# Shaping an antibody against an efflux adaptor subunit

The starting design was an antibody Fv directed at the periplasmic adaptor subunit of an RND efflux transporter from a Gammaproteobacteria bacterium. The structures and outcomes described here reflect how a prediction model saw the interface, and none was measured in a laboratory.

Target sequence, possibly a single domain: MAETIIVPQQALATREGRPGLFVVMEDGKSVAWREVEVGIRDGERVEVAGEGLRGQVVVLGQQLLGDGSPIVISNGSEARP

Starting design: VH: QVQLVQSGAEVKKPGASVKVSCKASGYTFTNYPISWVRQAPGQGLEWMGVIDSGGIAAYAQKLQGRVTMTTDTSTSTAYMELRSLRSDDTAVYYCARLGNRNLGVWGQGTTVTVSS VL: DIQMTQSPSSLSASVGDRVTITCRASEDISDYLSWYQQKPGKAPKLLIYAADNLETGVPSRFSGSGSGTDFTLTISSLQPEDFATYYCQQSSNLITFGQGTKLEIK

The predicted pose of the binder on its target:
Amino acid sequence: MAETIIVPQQALATREGRPGLFVVMEDGKSVAWREVEVGIRDGERVEVAGEGLRGQVVVLGQQLLGDGSPIVISNGSEARP
Amino acid sequence: QVQLVQSGAEVKKPGASVKVSCKASGYTFTNYPISWVRQAPGQGLEWMGVIDSGGIAAYAQKLQGRVTMTTDTSTSTAYMELRSLRSDDTAVYYCARLGNRNLGVWGQGTTVTVSS
Amino acid sequence: DIQMTQSPSSLSASVGDRVTITCRASEDISDYLSWYQQKPGKAPKLLIYAADNLETGVPSRFSGSGSGTDFTLTISSLQPEDFATYYCQQSSNLITFGQGTKLEIK
Repeated sequence: MAETIIVPQQALATREGRPGLFVVMEDGKSVAWREVEVGIRDGERVEVAGEGLRGQVVVLGQQLLGDGSPIVISNGSEARP
Repeated sequence: QVQLVQSGAEVKKPGASVKVSCKASGYTFTNYPISWVRQAPGQGLEWMGVIDSGGIAAYAQKLQGRVTMTTDTSTSTAYMELRSLRSDDTAVYYCARLGNRNLGVWGQGTTVTVSS
Repeated sequence: DIQMTQSPSSLSASVGDRVTITCRASEDISDYLSWYQQKPGKAPKLLIYAADNLETGVPSRFSGSGSGTDFTLTISSLQPEDFATYYCQQSSNLITFGQGTKLEIK
């Protein structure tokens, strides 16, 4: 069943002419490409619909990623000097 | 004007860790990821990884497990920590702002020397 | 990983020469290719992005071309300030730099 969620517009990417976004996989170690249908835009947010949209959505840096790209979740508070 | 200013030079022994900072100014820090690139003496550029302000990082496979990149949005600062240092980690370490697939703004570089 | 191979590794040329440097990707990277210039002791400087777009402030004697796997940086008339090392960089999947091309005065 497709889900409808609201994401920051910066999360949207295009691959081979199709809109989508990257979601962080359950293990927190990779991302998966998820094609979406783009719906209503409300300022900086956009409604999207698709399957497999659970999890943290990549907002910045996705132009460097592909389906299955390895990533690390890094806590900002732990990095503070 | 857009600027990245890095922390000063470091001298370390093998097995130690180093953490380099990169303070951004002149733009909205959270709008651009920070990439790290290093260059050993007389060698080419080696991409190390990238981090966005949401805490998502991707690292070069060679460095996976030894590197941690972080940001502090309250101070507009990115950090790169490299652990278990070896002599071949001796290099100049650069931070750079990632635009649309390119690195248009670079820090001045931080020399890290690893010697016994 | 996507490997980037530059040719030649080094090059001697004279002021006024036309210089061509090539960069080959191990797989199709579309036009996701940037060129950088680096002088000793300095950070790299972006010259060309998206294969053929000149960065603001870069002289028009620099040009880029190519798509897919084969890319070229051309300097139409070499100037004294162009002696440097040049790097290509793919950004199709993560980032990889070529090994560099050192351009020296003849």

Residues are numbered sequentially along each chain, not by an antibody convention. Antibody residues are labelled heavy-chain or light-chain.

The Fv sat mainly on target loops and a short helical stretch. In CDR-H2, heavy-chain Gly55 and Ala57 formed backbone-to-backbone hydrogen bonds with target Ser74 and Val72. Heavy-chain Ile56 lay against target Gln56, Val58 and Ile71, and heavy-chain Tyr59 against Val72.

Heavy-chain Pro33 and Asp52 covered target Leu60. In the helix, target Leu64 was surrounded by heavy-chain Val50 and Leu98 and light-chain Leu94 and Ile95, while target Gln63 met heavy-chain Gly99 and Arg101.

Each step mutated the best design so far, called the parent, and was judged against it.

## Step 1: heavy-chain Gly54 to Gln

Changing heavy-chain Gly54 to Gln, in CDR-H2, was predicted to be tolerated, with the rank about level. Glycine had only grazed target Gln56. Glutamine hydrogen-bonded to the backbone of target Val57 and Val59 and rested against Val58 and Val59. These added contacts brought no clear gain, perhaps because ordering a flexible polar side chain has its own cost. The parent stayed.

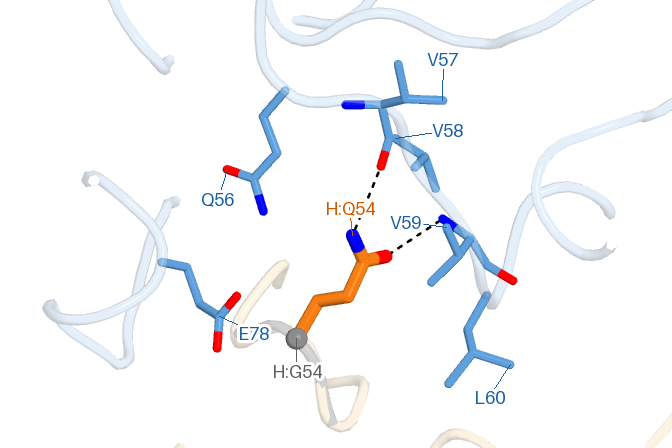
Heavy-chain Gly54 to Gln near target Gln56, Val57, Val58 and Val59, with the old side chain gray, the new one orange and target residues blue. Throughout, dashed lines are the polar contacts of just the one model drawn; the text goes by what most predictions agree on, which may be fewer bonds.

## Step 2: heavy-chain Arg101 to Leu

The design with heavy-chain Arg101 to Leu ranked worse and was dropped. This CDR-H3 arginine had lain against target Gln63 and hydrogen-bonded to its backbone, despite sitting near the like charge of target Arg15. With leucine, the model could not place the antibody reliably. Arginine's reach and polar tip may have been worth more than relief from the repulsion.

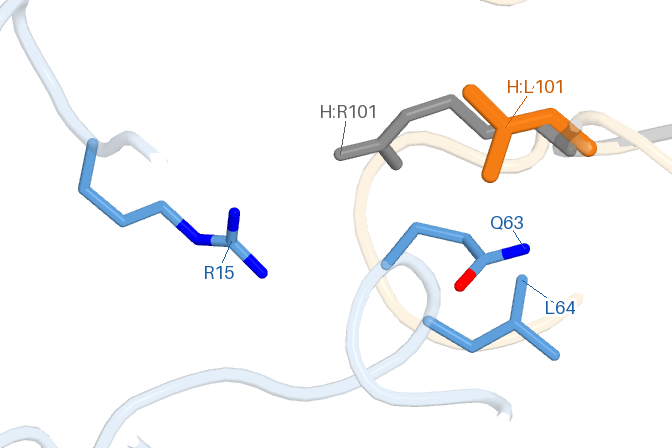
Heavy-chain Arg101 to Leu, with target Arg15, Gln63 and Leu64.

## Step 3: heavy-chain Gly54 to Gln and Leu98 to Tyr

Pairing heavy-chain Gly54 to Gln with Leu98 to Tyr made binding less likely, by the model. In the parent, the glycine had skimmed target Gln56 and the CDR-H3 leucine had pressed against target Leu64. The variant had no dependable pose from which to read new contacts. Since the glutamine alone had been tolerated, suspicion fell on the tyrosine in this background, or on the combination. The pair was discarded.

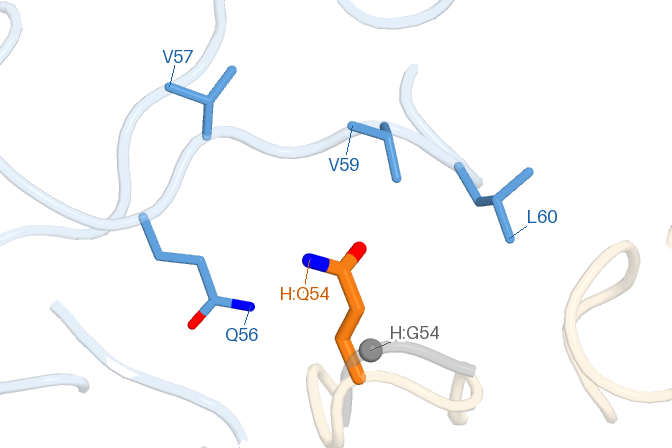
Heavy-chain Gly54 to Gln, with target Gln56, Val57, Val59 and Leu60.

## Step 4: heavy-chain Gly54 to Gln and Ala58 to Leu

Heavy-chain Gly54 to Gln together with Ala58 to Leu ranked better. The glutamine again reached the backbone of target Val57 and Val59. Further along CDR-H2, alanine had scarcely reached target Leu65, Pro70 and Ile71, whereas leucine settled against Leu64, Leu65 and Ile71.

The gain came even though heavy-chain Ile56 left target Gln56 and light-chain Leu94 lost its backbone hydrogen bond with target Leu64. Given step 1, the leucine probably made the difference by filling a hydrophobic patch, though it may have needed the glutamine. Both mutations entered the parent.

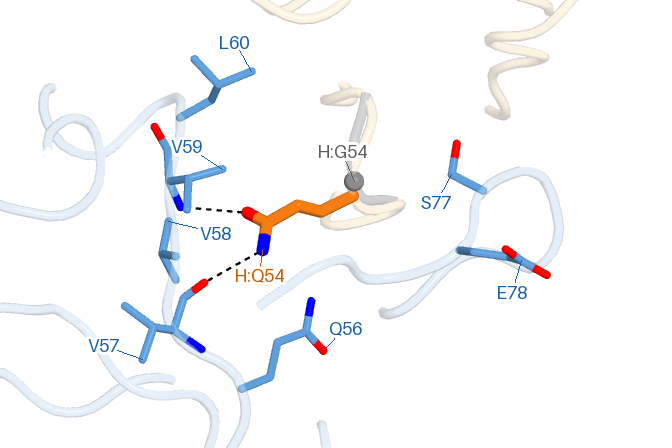
Heavy-chain Gly54 to Gln, with target Gln56 through Leu60, Ser77 and Glu78.

## Step 5: heavy-chain Gln54 to Thr and Asn100 to Gln

The combination of heavy-chain Gln54 to Thr and Asn100 to Gln was predicted to be damaging. The shorter threonine lost the hydrogen bonds to target Val57 and Val59 and only brushed Gln56 and Val59. In CDR-H3, the new glutamine's backbone bonded to target Gln63, which asparagine had hardly touched. The loss in CDR-H2 may have outweighed that bond, but the two effects could not be separated. Neither mutation was kept.

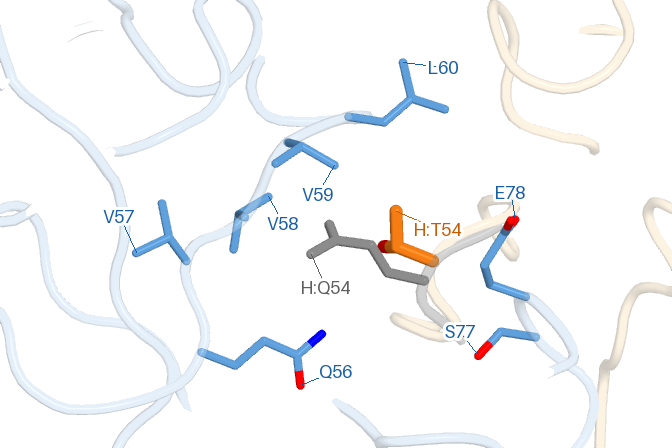
Heavy-chain Gln54 to Thr, with target Gln56, Val57, Val58 and Val59.

## Step 6: light-chain Asn93 to Pro

Light-chain Asn93 to Pro, in CDR-L3, ranked worse and was set aside. Asparagine had made no lasting target contact, and proline only glanced off target Leu64, so the contacts did not explain the decline. Proline restricts the backbone and removes its amide hydrogen, which may have disturbed the loop.

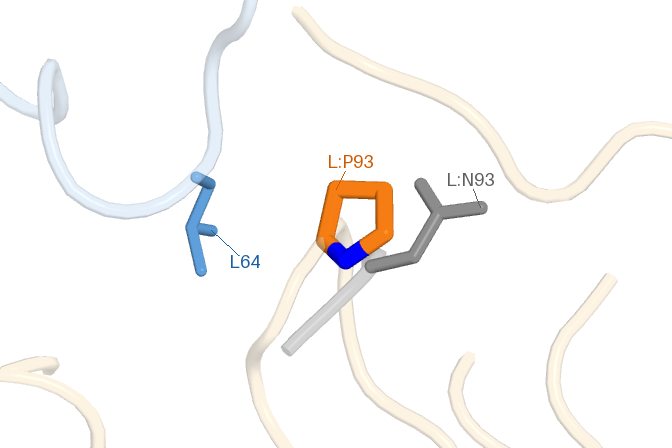
Light-chain Asn93 to Pro, with target Leu64.

## Step 7: heavy-chain Ala57 to Phe and Tyr59 to Met

With heavy-chain Ala57 to Phe and Tyr59 to Met, the model judged binding far less likely. Both CDR-H2 residues had engaged target Val72, alanine through its backbone and tyrosine through packing. The variant had no convincing placement. A bulky ring may have crowded the backbone pairing, or methionine may have been a poor substitute for tyrosine's flat face. The parent was retained.

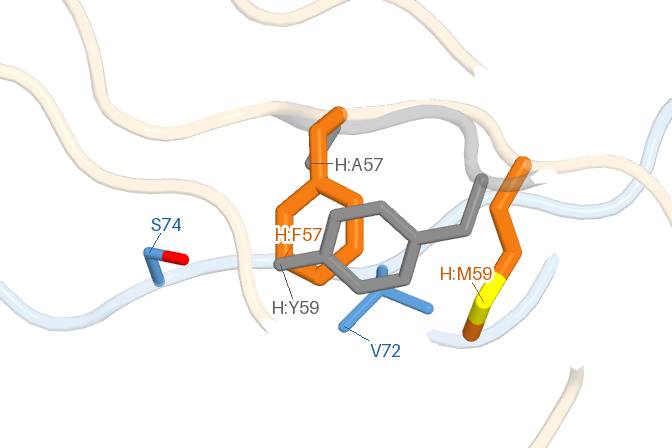
Heavy-chain Ala57 to Phe and Tyr59 to Met, with target Val72 and Ser74.

## Step 8: heavy-chain Val50 to Ile and Leu58 to His

Heavy-chain Val50 to Ile plus Leu58 to His ranked far worse and was rejected. Valine in this parent had only a faint contact with target Leu64, as did isoleucine. Histidine kept leucine's contacts with target Leu65 and Ile71 and added a hydrogen bond to the Pro70 backbone, but lost Leu64. A polar ring plausibly suited this greasy patch less well, although the isoleucine could also have contributed.

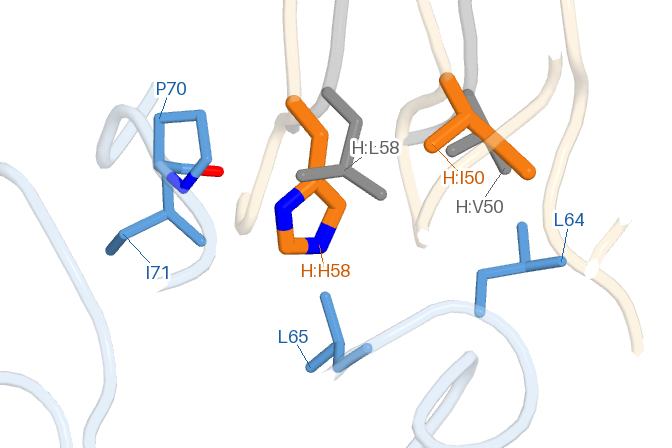
Heavy-chain Leu58 to His and Val50 to Ile, with target Leu64, Leu65, Pro70 and Ile71.

## Step 9: heavy-chain Asp52 to Leu

On its own, heavy-chain Asp52 to Leu was predicted to be advantageous. The CDR-H2 aspartate had held a charge against nonpolar target Leu60. Leucine lay on target Gly61 instead, while heavy-chain Ser53 took up contact with Leu60 and the backbone of heavy-chain Asn100 bonded to target Gln63.

Glycine has no side chain, so it leaves room for a hydrophobic group to approach closely. That fit, and no longer having to strip water from a carboxylate, probably helped. This design became the parent.

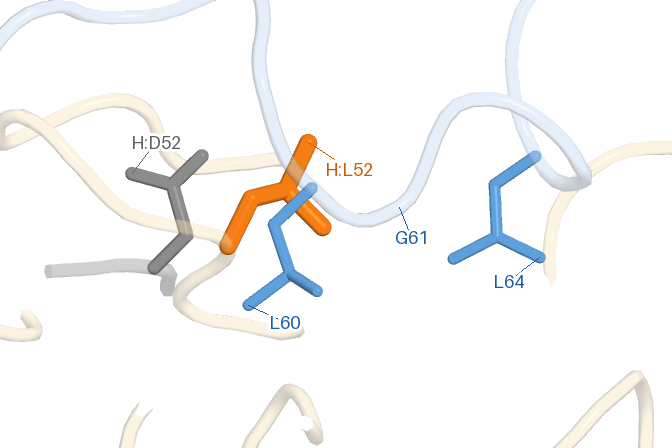
Heavy-chain Asp52 to Leu, with target Leu60, Gly61 and Leu64.

## Step 10: heavy-chain Leu58 to Ile

Exchanging heavy-chain Leu58 for Ile ranked worse. Leucine had nestled against target Leu64, Leu65 and Ile71, but isoleucine made only marginal contact with Leu65, Pro70 and Ile71. The two are equal in size and similarly hydrophobic, so shape was the likely cause: isoleucine branches closer to the backbone and places its bulk differently. Leucine stayed.

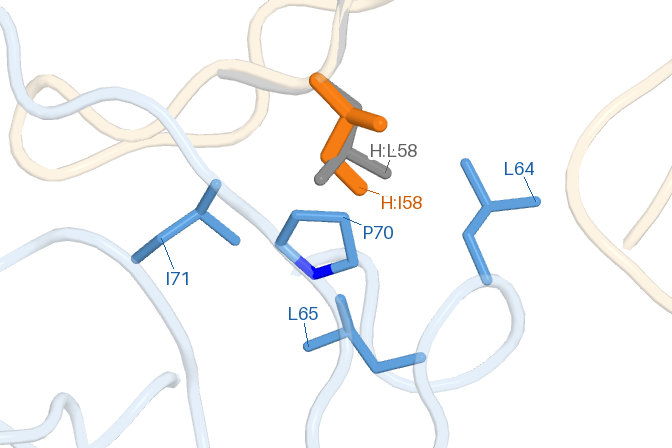
Heavy-chain Leu58 to Ile, with target Leu64, Leu65, Pro70 and Ile71.

## Step 11: heavy-chain Leu98 to Tyr and light-chain Ser92 to Asp

Heavy-chain Leu98 to Tyr with light-chain Ser92 to Asp made binding more likely, by the model, and both were carried forward. Tyrosine leaned on target Leu64, as leucine had. Neither serine nor aspartate in CDR-L3 made steady target contact. Meanwhile, heavy-chain Gly99, Asn100 and Arg101 lost their hydrogen bonds to target Gln63.

The contacts offered no clear reason for the gain, and neither mutation could take sole credit. The same tyrosine had been in a worse-ranked design in step 3, so its effect may have depended on the surrounding sequence.

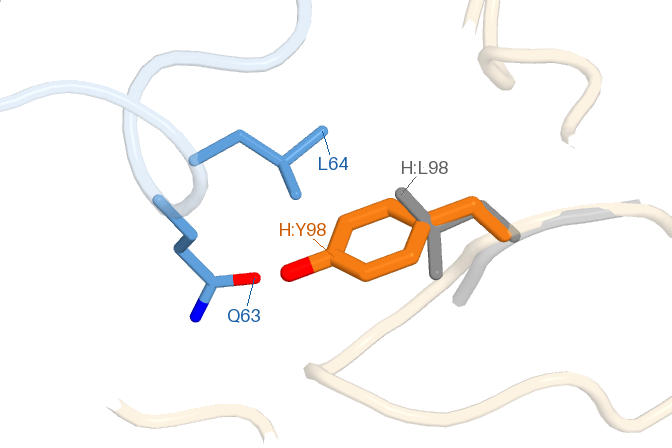
Heavy-chain Leu98 to Tyr, with target Gln63 and Leu64.

## Step 12: heavy-chain Tyr98 to Asn

The model predicted heavy-chain Tyr98 to Asn to be damaging. The small polar side chain hardly reached target Leu64, and heavy-chain Leu58 lost its hold on that residue too. Light-chain Ile95 gained contact with Leu64, and heavy-chain Gly99 and Arg101 recovered hydrogen bonds to target Gln63, but this did not compensate. Heavy-chain packing around Leu64 appeared to matter more than those bonds, and tyrosine remained.

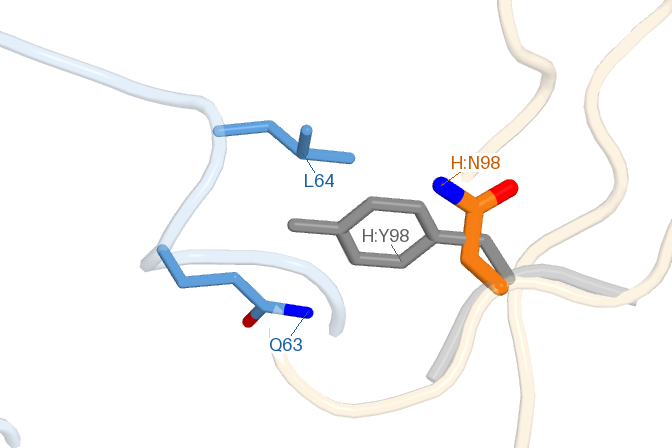
Heavy-chain Tyr98 to Asn, with target Gln63 and Leu64.

## Step 13: heavy-chain Ile56 to Leu

Heavy-chain Ile56 to Leu ranked far worse and was not adopted. Isoleucine had rested on target Ile71, whereas leucine met Ile73. This position lay between the CDR-H2 residues that paired with the target backbone. Isoleucine's early branch favors an extended conformation, so the swap may have unsettled that pairing as well as moving the side-chain contact.

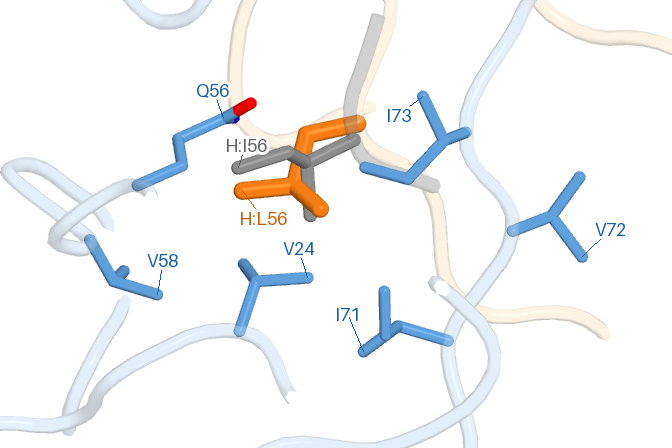
Heavy-chain Ile56 to Leu, with target Val24, Val58, Ile71 and Ile73.

## Step 14: heavy-chain Leu52 to Gln and Ile56 to Trp

Binding was far less likely, by the model, after heavy-chain Leu52 to Gln and Ile56 to Trp. The parent's residues had lain on target Gly61 and Ile71, respectively, and the variant's position on the target was unresolved. Renewed polarity at the first site or a bulky ring at the second could each have been responsible. Both were discarded.

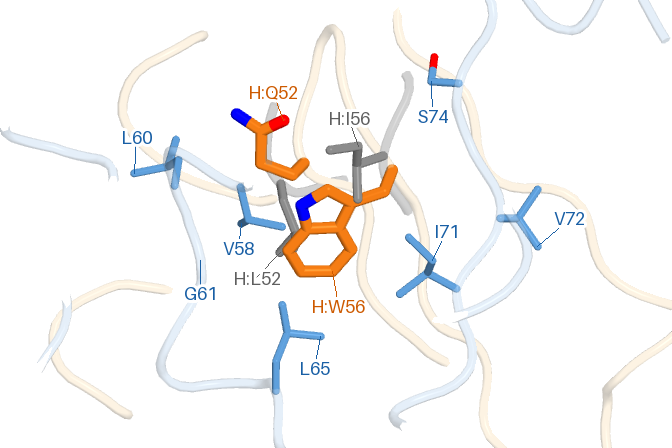
Heavy-chain Ile56 to Trp and Leu52 to Gln, with target Val58, Leu60, Gly61 and Ile71.

## Step 15: heavy-chain Asn31 to Ser

Heavy-chain Asn31 to Ser, in CDR-H1, was predicted to be tolerated and ranked about the same. Both small polar side chains only skirted target Leu60, so there was apparently little to gain or lose at this edge. The parent was unchanged.

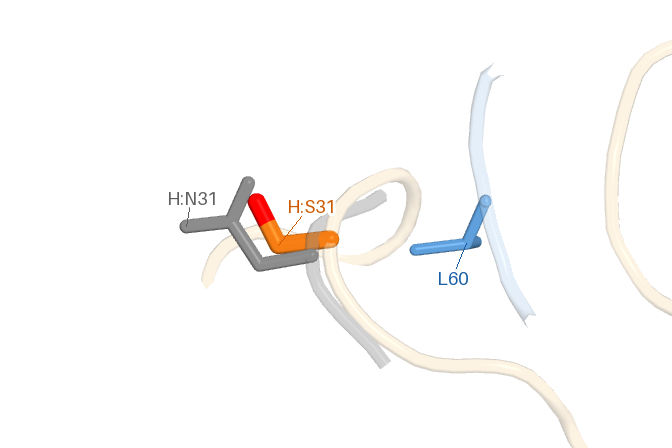
Heavy-chain Asn31 to Ser, with target Leu60.

## The final design

The best design came from step 11. It ranked far better than the start, and its interface was predicted with confidence. It carried heavy-chain Asp52 to Leu, Gly54 to Gln, Ala58 to Leu and Leu98 to Tyr, plus light-chain Ser92 to Asp.

Final sequence: VH: QVQLVQSGAEVKKPGASVKVSCKASGYTFTNYPISWVRQAPGQGLEWMGVILSQGIALYAQKLQGRVTMTTDTSTSTAYMELRSLRSDDTAVYYCARYGNRNLGVWGQGTTVTVSS VL: DIQMTQSPSSLSASVGDRVTITCRASEDISDYLSWYQQKPGKAPKLLIYAADNLETGVPSRFSGSGSGTDFTLTISSLQPEDFATYYCQQSDNLITFGQGTKLEIK

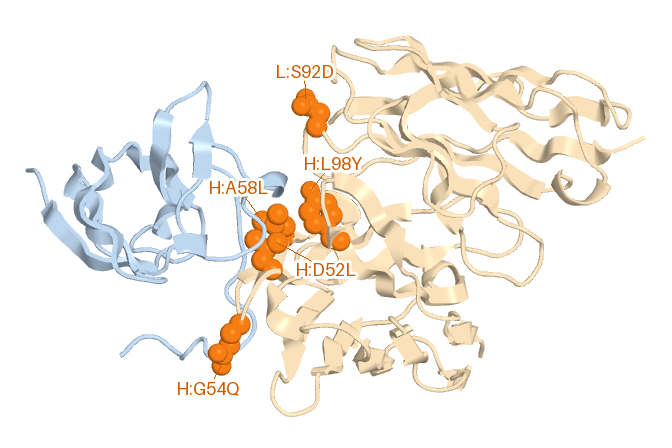
The whole final complex, with the target pale blue, the antibody pale orange and side chains that differ from the start as orange spheres.

## What this target wants from a binder

The predictions favored an interface carried by the heavy chain. Heavy-chain Gly55 and Ala57 paired with the backbone of target Ser74 and Val72, and heavy-chain Tyr59 lay on Val72 while hydrogen-bonding to Ser74.

Around that pairing, the model preferred hydrophobic side chains of particular shapes: heavy-chain Ile56 on target Ile71, heavy-chain Leu58 across target Leu64, Leu65 and Ile71, and heavy-chain Leu52 over target Gly61. Heavy-chain Pro33 and Ser53 covered target Leu60. Target Leu64 was best served by a large side chain at heavy-chain position 98, finally tyrosine, alongside heavy-chain Val50. Beside target Gln63, heavy-chain Arg101 was preferred to leucine. Heavy-chain Gln54 and light-chain Asp92 were not among the final main contacts, and their individual value remained uncertain.

The predictions argued against swapping leucine and isoleucine at heavy-chain positions 56 and 58, returning to aspartate at 52, placing a small polar residue at 98, or putting proline at light-chain position 93. Designs with new aromatic rings at heavy-chain positions 56, 57 or 58 ranked far worse, though each carried a second mutation. Overall, the model favored well-fitted nonpolar packing over extra hydrogen bonds gained at its expense.